Client: How does a small binder grip a site that mixes aromatic side chains with many acidic ones? My target is the [ribosomal protein bS18]-alanine N-acetyltransferase from Bacillota.

Target sequence: MLLDDIDEVYDLETHCFPQPWSKATFISELEENHLAEYLVLRDGERILGYTGTWIILDEAHITTLAITPELRQRGLGETLLKALMHLAAKKGVVKYTLEVRVSNYPARKLYEKCGFVVKGIRKKYYRDEDAYIMWKDLI

Starting binder, 66 residues: MDEREIYELEHNGEIVRFEVAFPDDPDVPPFIVGIEMSSEKLSEELRKEVKRVVREFLDEFKRRRQ

A model of the two together, with the target as the first chain:
């Protein structure tokens, strides 16, 4: 993800989430947050999705995974997540974690397919909903 | 514009410094800019504490998207 991508990424963000991150948030993640890594998925010049992580020591914490609504459930999320995990593994990451809404069955199914396992529940992690905590080890 | 603060953890002579940004934009949560360590290999106690501190900022960051 580059600074020139942010206008299109933000447009996609507003279509994917009721309470989107701001453009300023994406700018600070790219320019200032040295823990953060972000990827975009393109079809030619069009951005179809994006993903990101904070890497701390040997752990990657997935911060976002978004695919344009009209192209969901076509394996694009899996492709993008695997690319992010591969990049993180090259940086010495051996553990991956994320939170997901308990109601988000499609995302949870995707993460399980990628080797993530539910390890706990965080009560009201989201304002209106509990989250599953999922982990994947490189073994 | 944005405020920057340094937090320091010390354990048995090992030091970790977190540079934290506090953006003026209320839609941008505080975040860790970077982490500076006195050694490439930290004790397991200090590694756990570093991960704990990062998770606190990360949790706030993730929860702002609803």
């Amino acid at each position: 993800m580059l600074l020139d991508d942010i206008d299109e990424v933000y447009d996609l963000e507003t279509h994917c989430f009721p309470q989107p991150w701001s453009k300023a948030t994406f700018i600070s993640e790219l320019e200032e947050n040295h823990l953060a890594e972000y990827l975009v998925l393109r079809d030619g010049e069009r951005i179809l999705g994006y993903t990101g992580t904070w890497i701390i020591l040997d752990e990657a914490h997935i911060t976002t995974l978004a695919i344009t609504p009209e192209l969901r459930q076509r394996g694009l999320g899996e492709t993008l997540l695997k690319a992010l995990m591969h990049l993180a593994a090259k940086k010495g990451v051996v553990k991956y974690t994320l939170e997901v809404r308990v109601s988000n069955y499609p995302a949870r199914k995707l993460y399980e397919k990628c080797g993530f396992v539910v390890k706990g529940i965080r009560k009201k992690y989201y304002r209106d909903e509990d989250a599953y905590i999922m982990w994947k080890d490189l073994i | 514009m944005d405020e920057r603060e340094i937090y320091e953890l010390e354990h048995n002579g090992e030091i970790v410094r977190f540079e934290v940004a506090f953006p003026d934009d209320p839609d941008v949560p505080p975040f860790i800019v970077g982490i500076e360590m006195s050694s490439e290999k930290l004790s397991e106690e200090l590694r756990k504490e570093v991960k704990r501190v990062v998770r606190e900022f990360l949790d706030e960051f993730k929860r702002r998207r609803q």

Consultant: It has to cover the rings without stranding charges away from water. Every structure and binding effect I describe is computed, and none is measured.

Client: Does the R47Q, V54T mutant hold the target more tightly?

Consultant: Seemingly not; its predicted grip stays similar. In the binder's helix, Q47 still touches target L57 but loses the salt bridge to D58, while T54 meets target I56 as valine does. That bridge looks dispensable. The starting binder remains the working design.

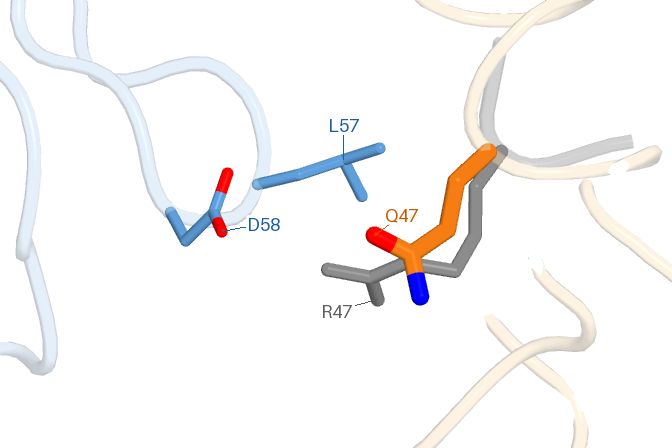
R47Q beside target L57 and D58, with the old side chain gray, the new one orange and target residues blue. Only one of the repeated predictions is pictured each time, with dashes for its possible hydrogen bonds; the description keeps to bonds found in a majority of the models.

Client: How do V33H and F61Y affect recognition?

Consultant: Predicted recognition looks essentially the same. On a binder strand, H33 keeps the backbone pairing with target H34 and adds a hydrogen bond to E32's backbone. In the helix, Y61 stays against target W21, T25 and W54 but leaves E29 and T63. Neither is kept.

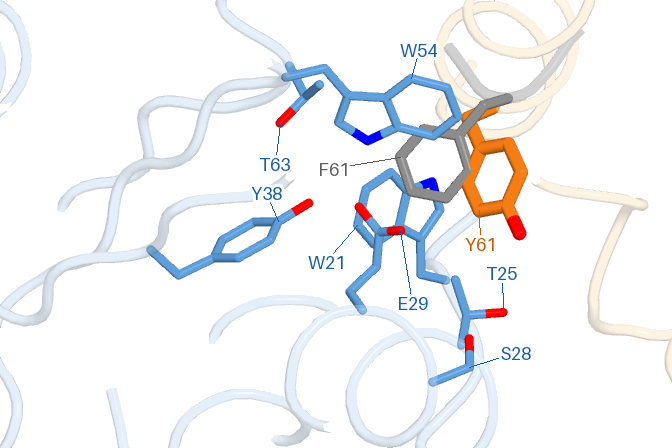
F61Y among target W21, T25, E29, W54 and T63.

Client: What happens to binding with K51E and F61I?

Consultant: It is predicted to deteriorate sharply, and no reliable pose emerges. The binder's K51 pairs with target D58 and E59, so glutamate would plausibly be repelled. Isoleucine may also fit the aromatic patch poorly, but the effects cannot be separated.

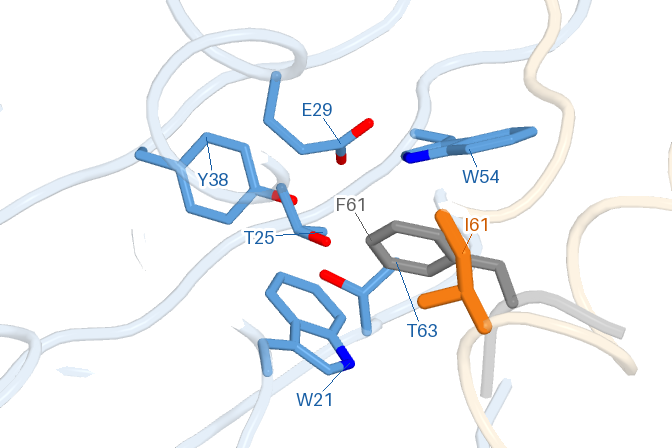
F61I near target W21, T25, W54 and T63.

Client: Tell me if R55Q compromises binding.

Consultant: No, predicted binding is intact. Here the helix's R55 only grazes target E59, H61 and W135. Glutamine hydrogen-bonds to H61 without evident benefit, so arginine stays.

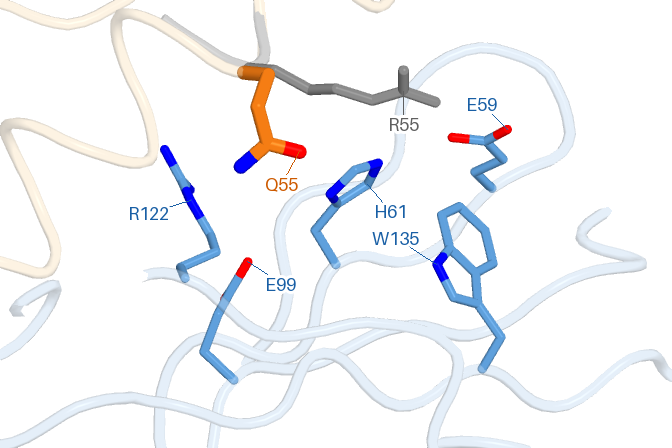
R55Q near target E59, H61 and W135.

Client: Is G34A a gain-of-affinity replacement?

Consultant: No, computed affinity is about unchanged. The strand's glycine hardly reaches target H34; alanine rests against it, but one methyl group apparently adds too little.

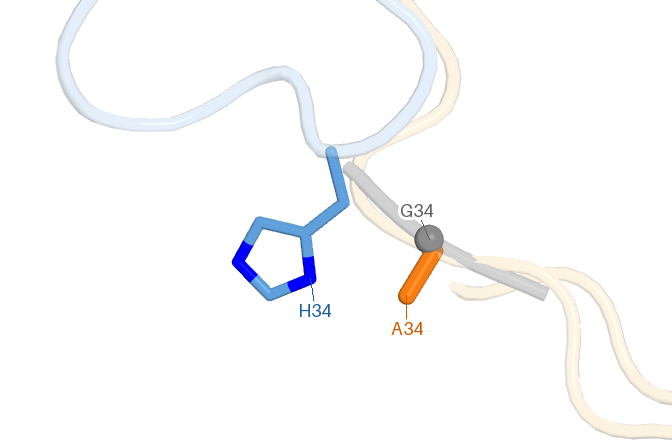
G34A beside target H34.

Client: I'm deciding whether to order R47M with R65W. Does it bind better or worse than the working design?

Consultant: Worse; predicted binding drops, and the pose is uncertain. Methionine cannot pair with target D58, though losing that bridge is tolerated in the R47Q mutant. I suspect the binder's tail more: R65 pairs with target E13, hydrogen-bonds to T64 and lies against F17 and W21. Tryptophan is bulkier and lacks the charge.

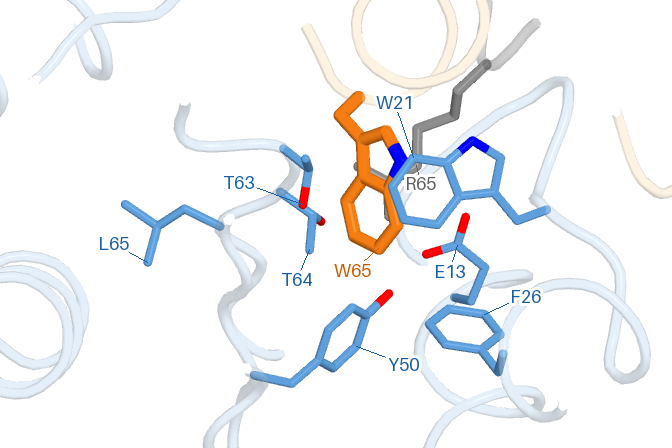
R65W laid onto the earlier design's pose, near target E13, W21 and T64.

Client: Does the L58I, F61P mutant hold on more tightly?

Consultant: Seemingly not; its predicted grip loosens, with no trustworthy pose. The binder's L58 normally covers target W54 and H61, and F61 spans W21 and W54. Proline lacks a backbone NH and probably disrupts the helix, though it is not tested alone.

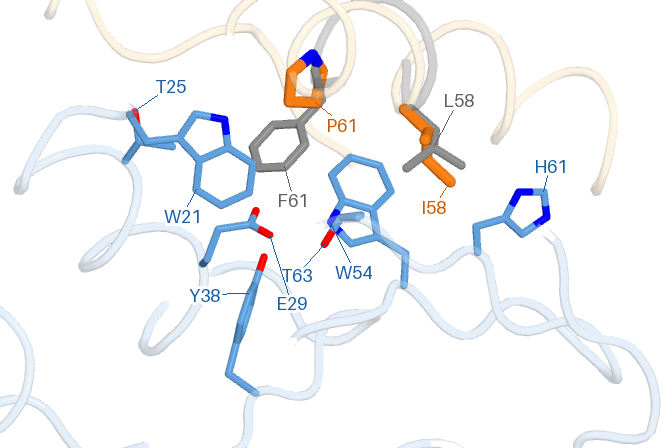
F61P and L58I near target W21, W54 and H61.

Client: Help me understand how F61L and R63Q affect recognition.

Consultant: Predicted recognition improves. L61 keeps target W21, W54 and T63, leaves T25 and E29, and makes a backbone hydrogen bond to W21. Q63 removes a positive charge near target R122 and hydrogen-bonds to Y125's backbone. Better fit or less repulsion could be responsible. This becomes the working design.

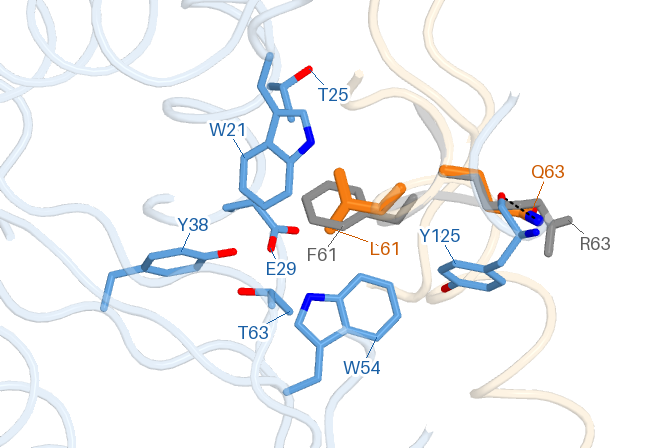
F61L and R63Q with target W21, W54, T63 and Y125.

Client: What happens when the binder carries K62L?

Consultant: Binding probably improves, by the prediction. The helix loses a salt bridge to target E99 and a hydrogen bond to target I62's backbone, but leucine still lies against T63 and Y125. Burying lysine there may cost more than its bonds repay. The binder's R55 also gains a hydrogen bond to Y125. L62 joins the working design.

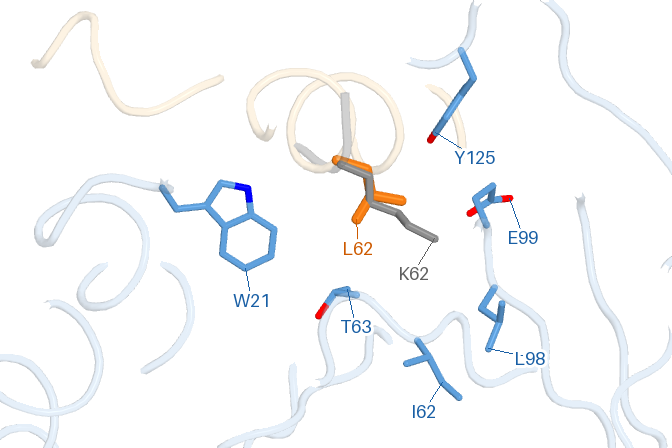
K62L near target I62, T63, E99 and Y125.

Client: Tell me if R47K compromises binding.

Consultant: No, modelled binding is intact. Lysine keeps the contact with target L57 but not the bridge to D58, again suggesting that the bridge matters little. Arginine stays.

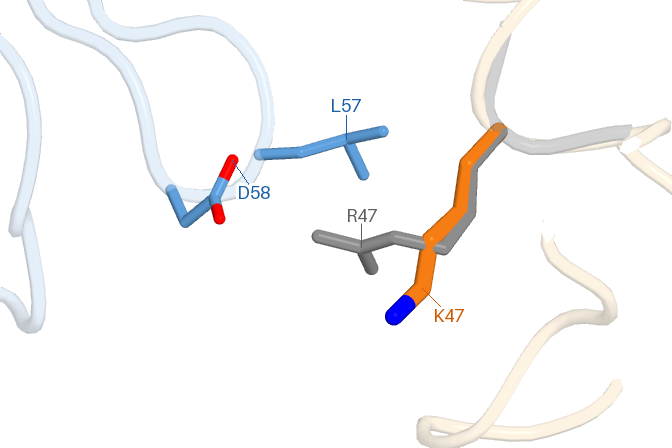
R47K beside target L57 and D58.

Client: Do L62H and R65N bring a gain of affinity?

Consultant: No, they greatly reduce predicted affinity. H62 keeps target T63 and Y125 and adds a hydrogen bond to the latter, but puts polarity where leucine does well. N65 retains W21 while losing target E13, F17 and T64. Shortening that arginine looks costly, though both replacements may contribute.

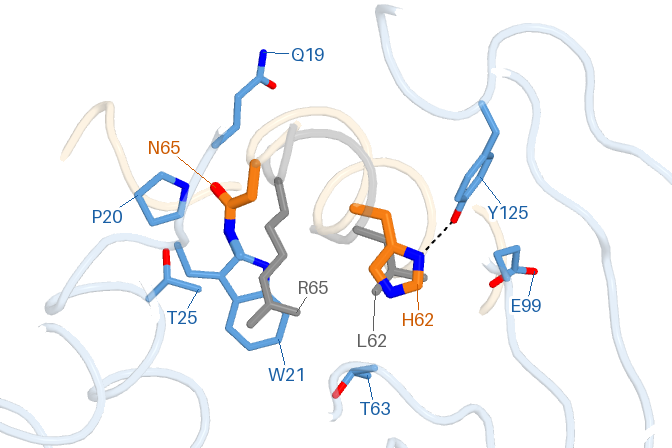
R65N and L62H near target W21, T63 and Y125.

Client: If I order G34I with E40P, should I expect better or worse binding?

Consultant: Neither; the prediction is about the same. I34, like glycine, only brushes target H34, whose backbone partner shifts from binder V33 to I32. Loop position 40 makes no lasting target contact with either side chain. Neither is adopted.

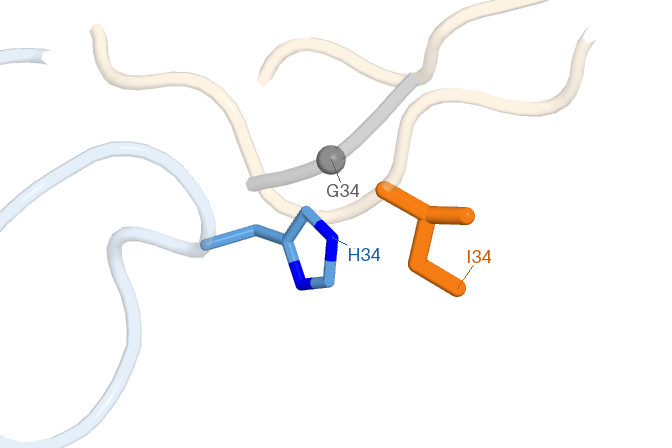
G34I beside target H34.

Client: Does the I35T, K51L mutant grip more tightly?

Consultant: Seemingly not; its predicted grip stays similar. On the strand, T35 largely withdraws from target L35. L51 still touches target L57 and E59 but loses the bridges to D58 and E59. The binder's R47 picks up E59, perhaps compensating.

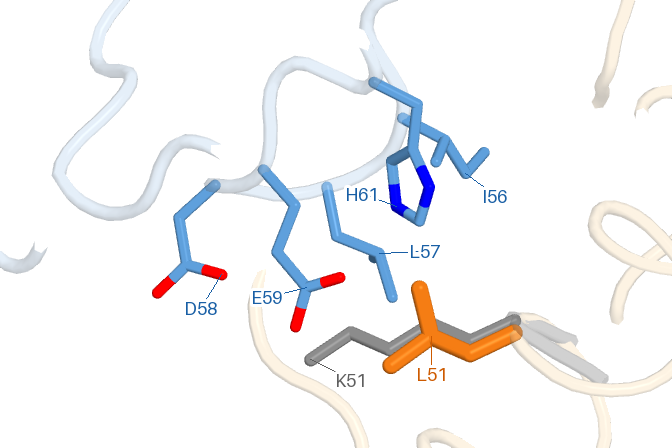
K51L near target L57, D58 and E59.

Client: How does K51L with R55I affect recognition?

Consultant: Predicted recognition suffers. L51 again loses its bridges, while adding contact with target I56. In the working design, R55 now hydrogen-bonds to target H61 and Y125 and pairs with E99; isoleucine merely rests on H61. Removing both positive charges from this acidic surface may be too much.

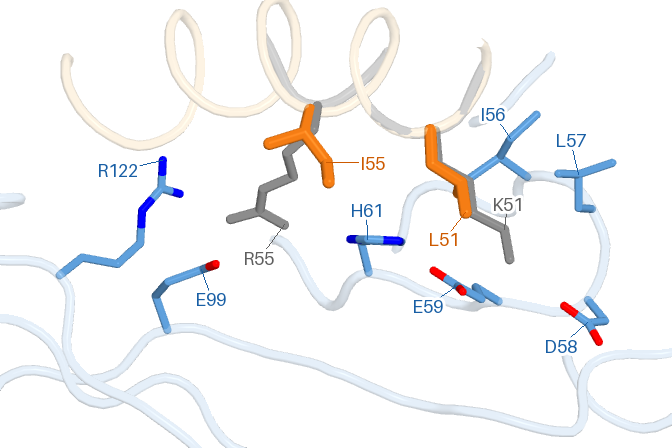
K51L and R55I near target D58, E59, H61 and E99.

Client: What happens with R55L and L58I?

Consultant: Binding probably stays level in the model. L55 gives up arginine's polar bonds and scarcely reaches the target, while I58 covers target W54 and H61 as leucine does. So R55 appears expendable here, with K51 present. The working design stands.

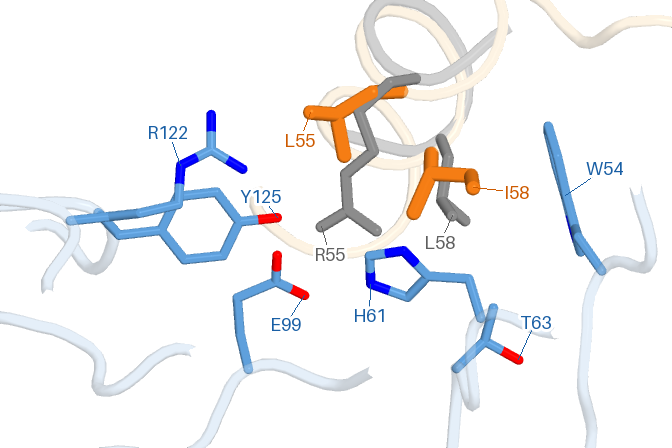
R55L and L58I near target W54, H61 and E99.

Client: Tell me if L58G compromises binding.

Consultant: Yes, predicted binding is compromised. Glycine loses target H61 and hardly touches W54, and the binder's V54, F57 and L61 also come off that tryptophan. A side chain at 58 seems to support the whole cluster, and glycine may also loosen the helix.

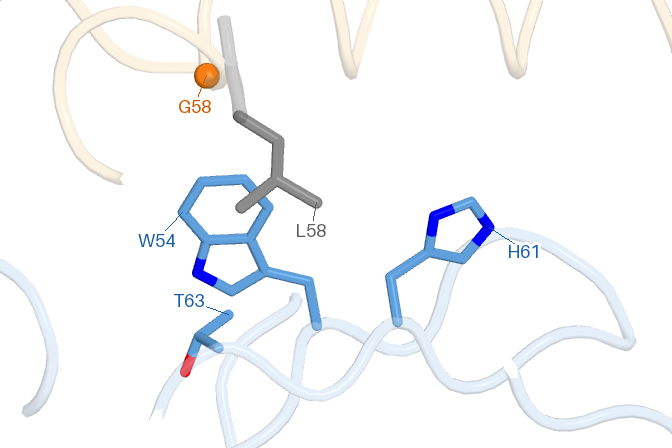
L58G near target W54, H61 and T63.

Client: Are V33N and G34I gain-of-affinity replacements?

Consultant: Yes, together they improve computed affinity. Where valine pairs only through its backbone, binder N33 hydrogen-bonds to the backbones of target E32 and H34 and lies against H34. I34 now reaches target L35, which binder I32 leaves. Since G34I brings no gain alongside E40P, asparagine may help position it. Both enter the working design.

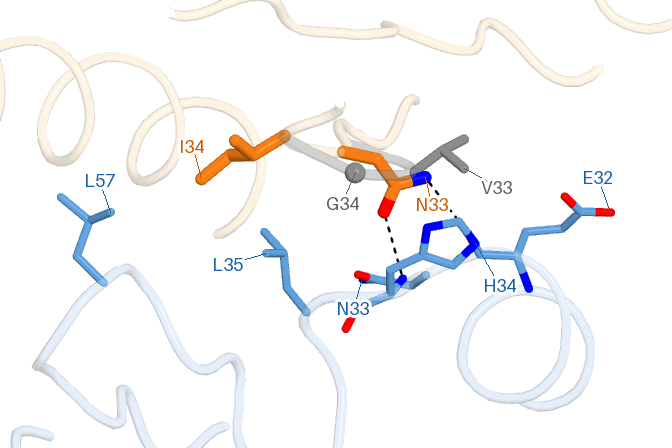
V33N and G34I with target E32, H34 and L35.

Client: Would R47K be better or worse to order on this background?

Consultant: Neither; predicted binding is about the same. Lysine again touches target L57 and lets go of D58, so arginine remains.

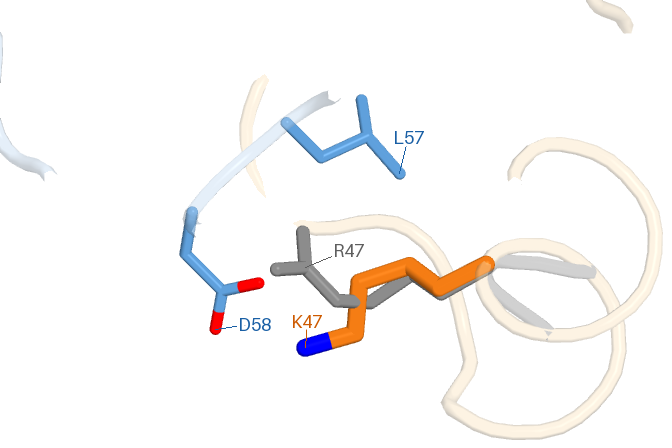
R47K near target L57 and D58.

Client: Does the R55N, F57M mutant hold on more tightly?

Consultant: Seemingly not; its predicted grip loosens greatly. N55 keeps a hydrogen bond to target H61 but loses Y125 and E99, and M57 barely reaches target W54, which phenylalanine covers. Since glutamine and leucine are tolerated at 55, I suspect the lost ring, though asparagine also suits helices poorly.

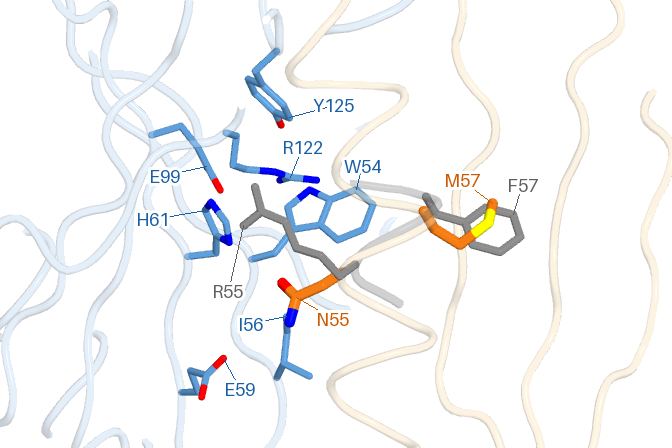
R55N and F57M near target W54, H61, E99 and Y125.

Client: Which design comes out best overall?

Consultant: The one carrying V33N, G34I, F61L, K62L and R63Q. It is predicted to bind far better than the start, with a confidently modelled interface.

Its sequence: MDEREIYELEHNGEIVRFEVAFPDDPDVPPFINIIEMSSEKLSEELRKEVKRVVREFLDELLQRRQ

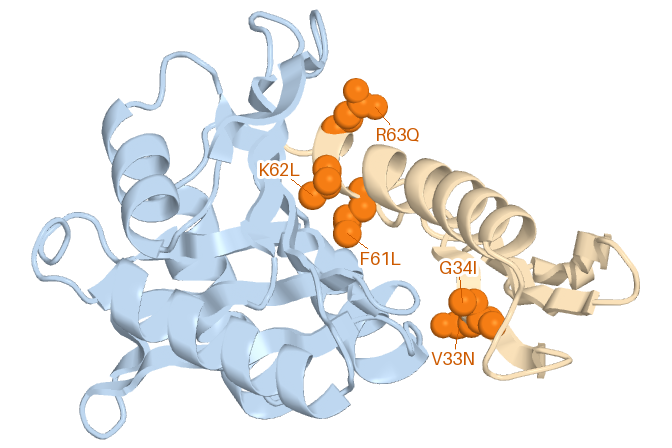
The final complex, with the target pale blue, the binder pale orange and side chains that differ from the start as orange spheres.

Client: So what does this target want from a binder?

Consultant: The predictions favor a hydrophobic helix face over target W21 and W54, with phenylalanine at binder position 57, leucine or isoleucine at 58, and leucine at 61. They favor leucine at 62 and glutamine at 63 against target Y125, and arginine at 65 reaching target E13. On the strand, they favor asparagine at 33 for the target's backbone, together with isoleucine at 34 for target L35.

Position 47 is forgiving. The predictions argue against glycine at 58 and, less certainly because the replacements come in pairs, against an acid at 51, losing both charges at 51 and 55, proline or isoleucine at 61, histidine at 62, and giving up F57 or R65.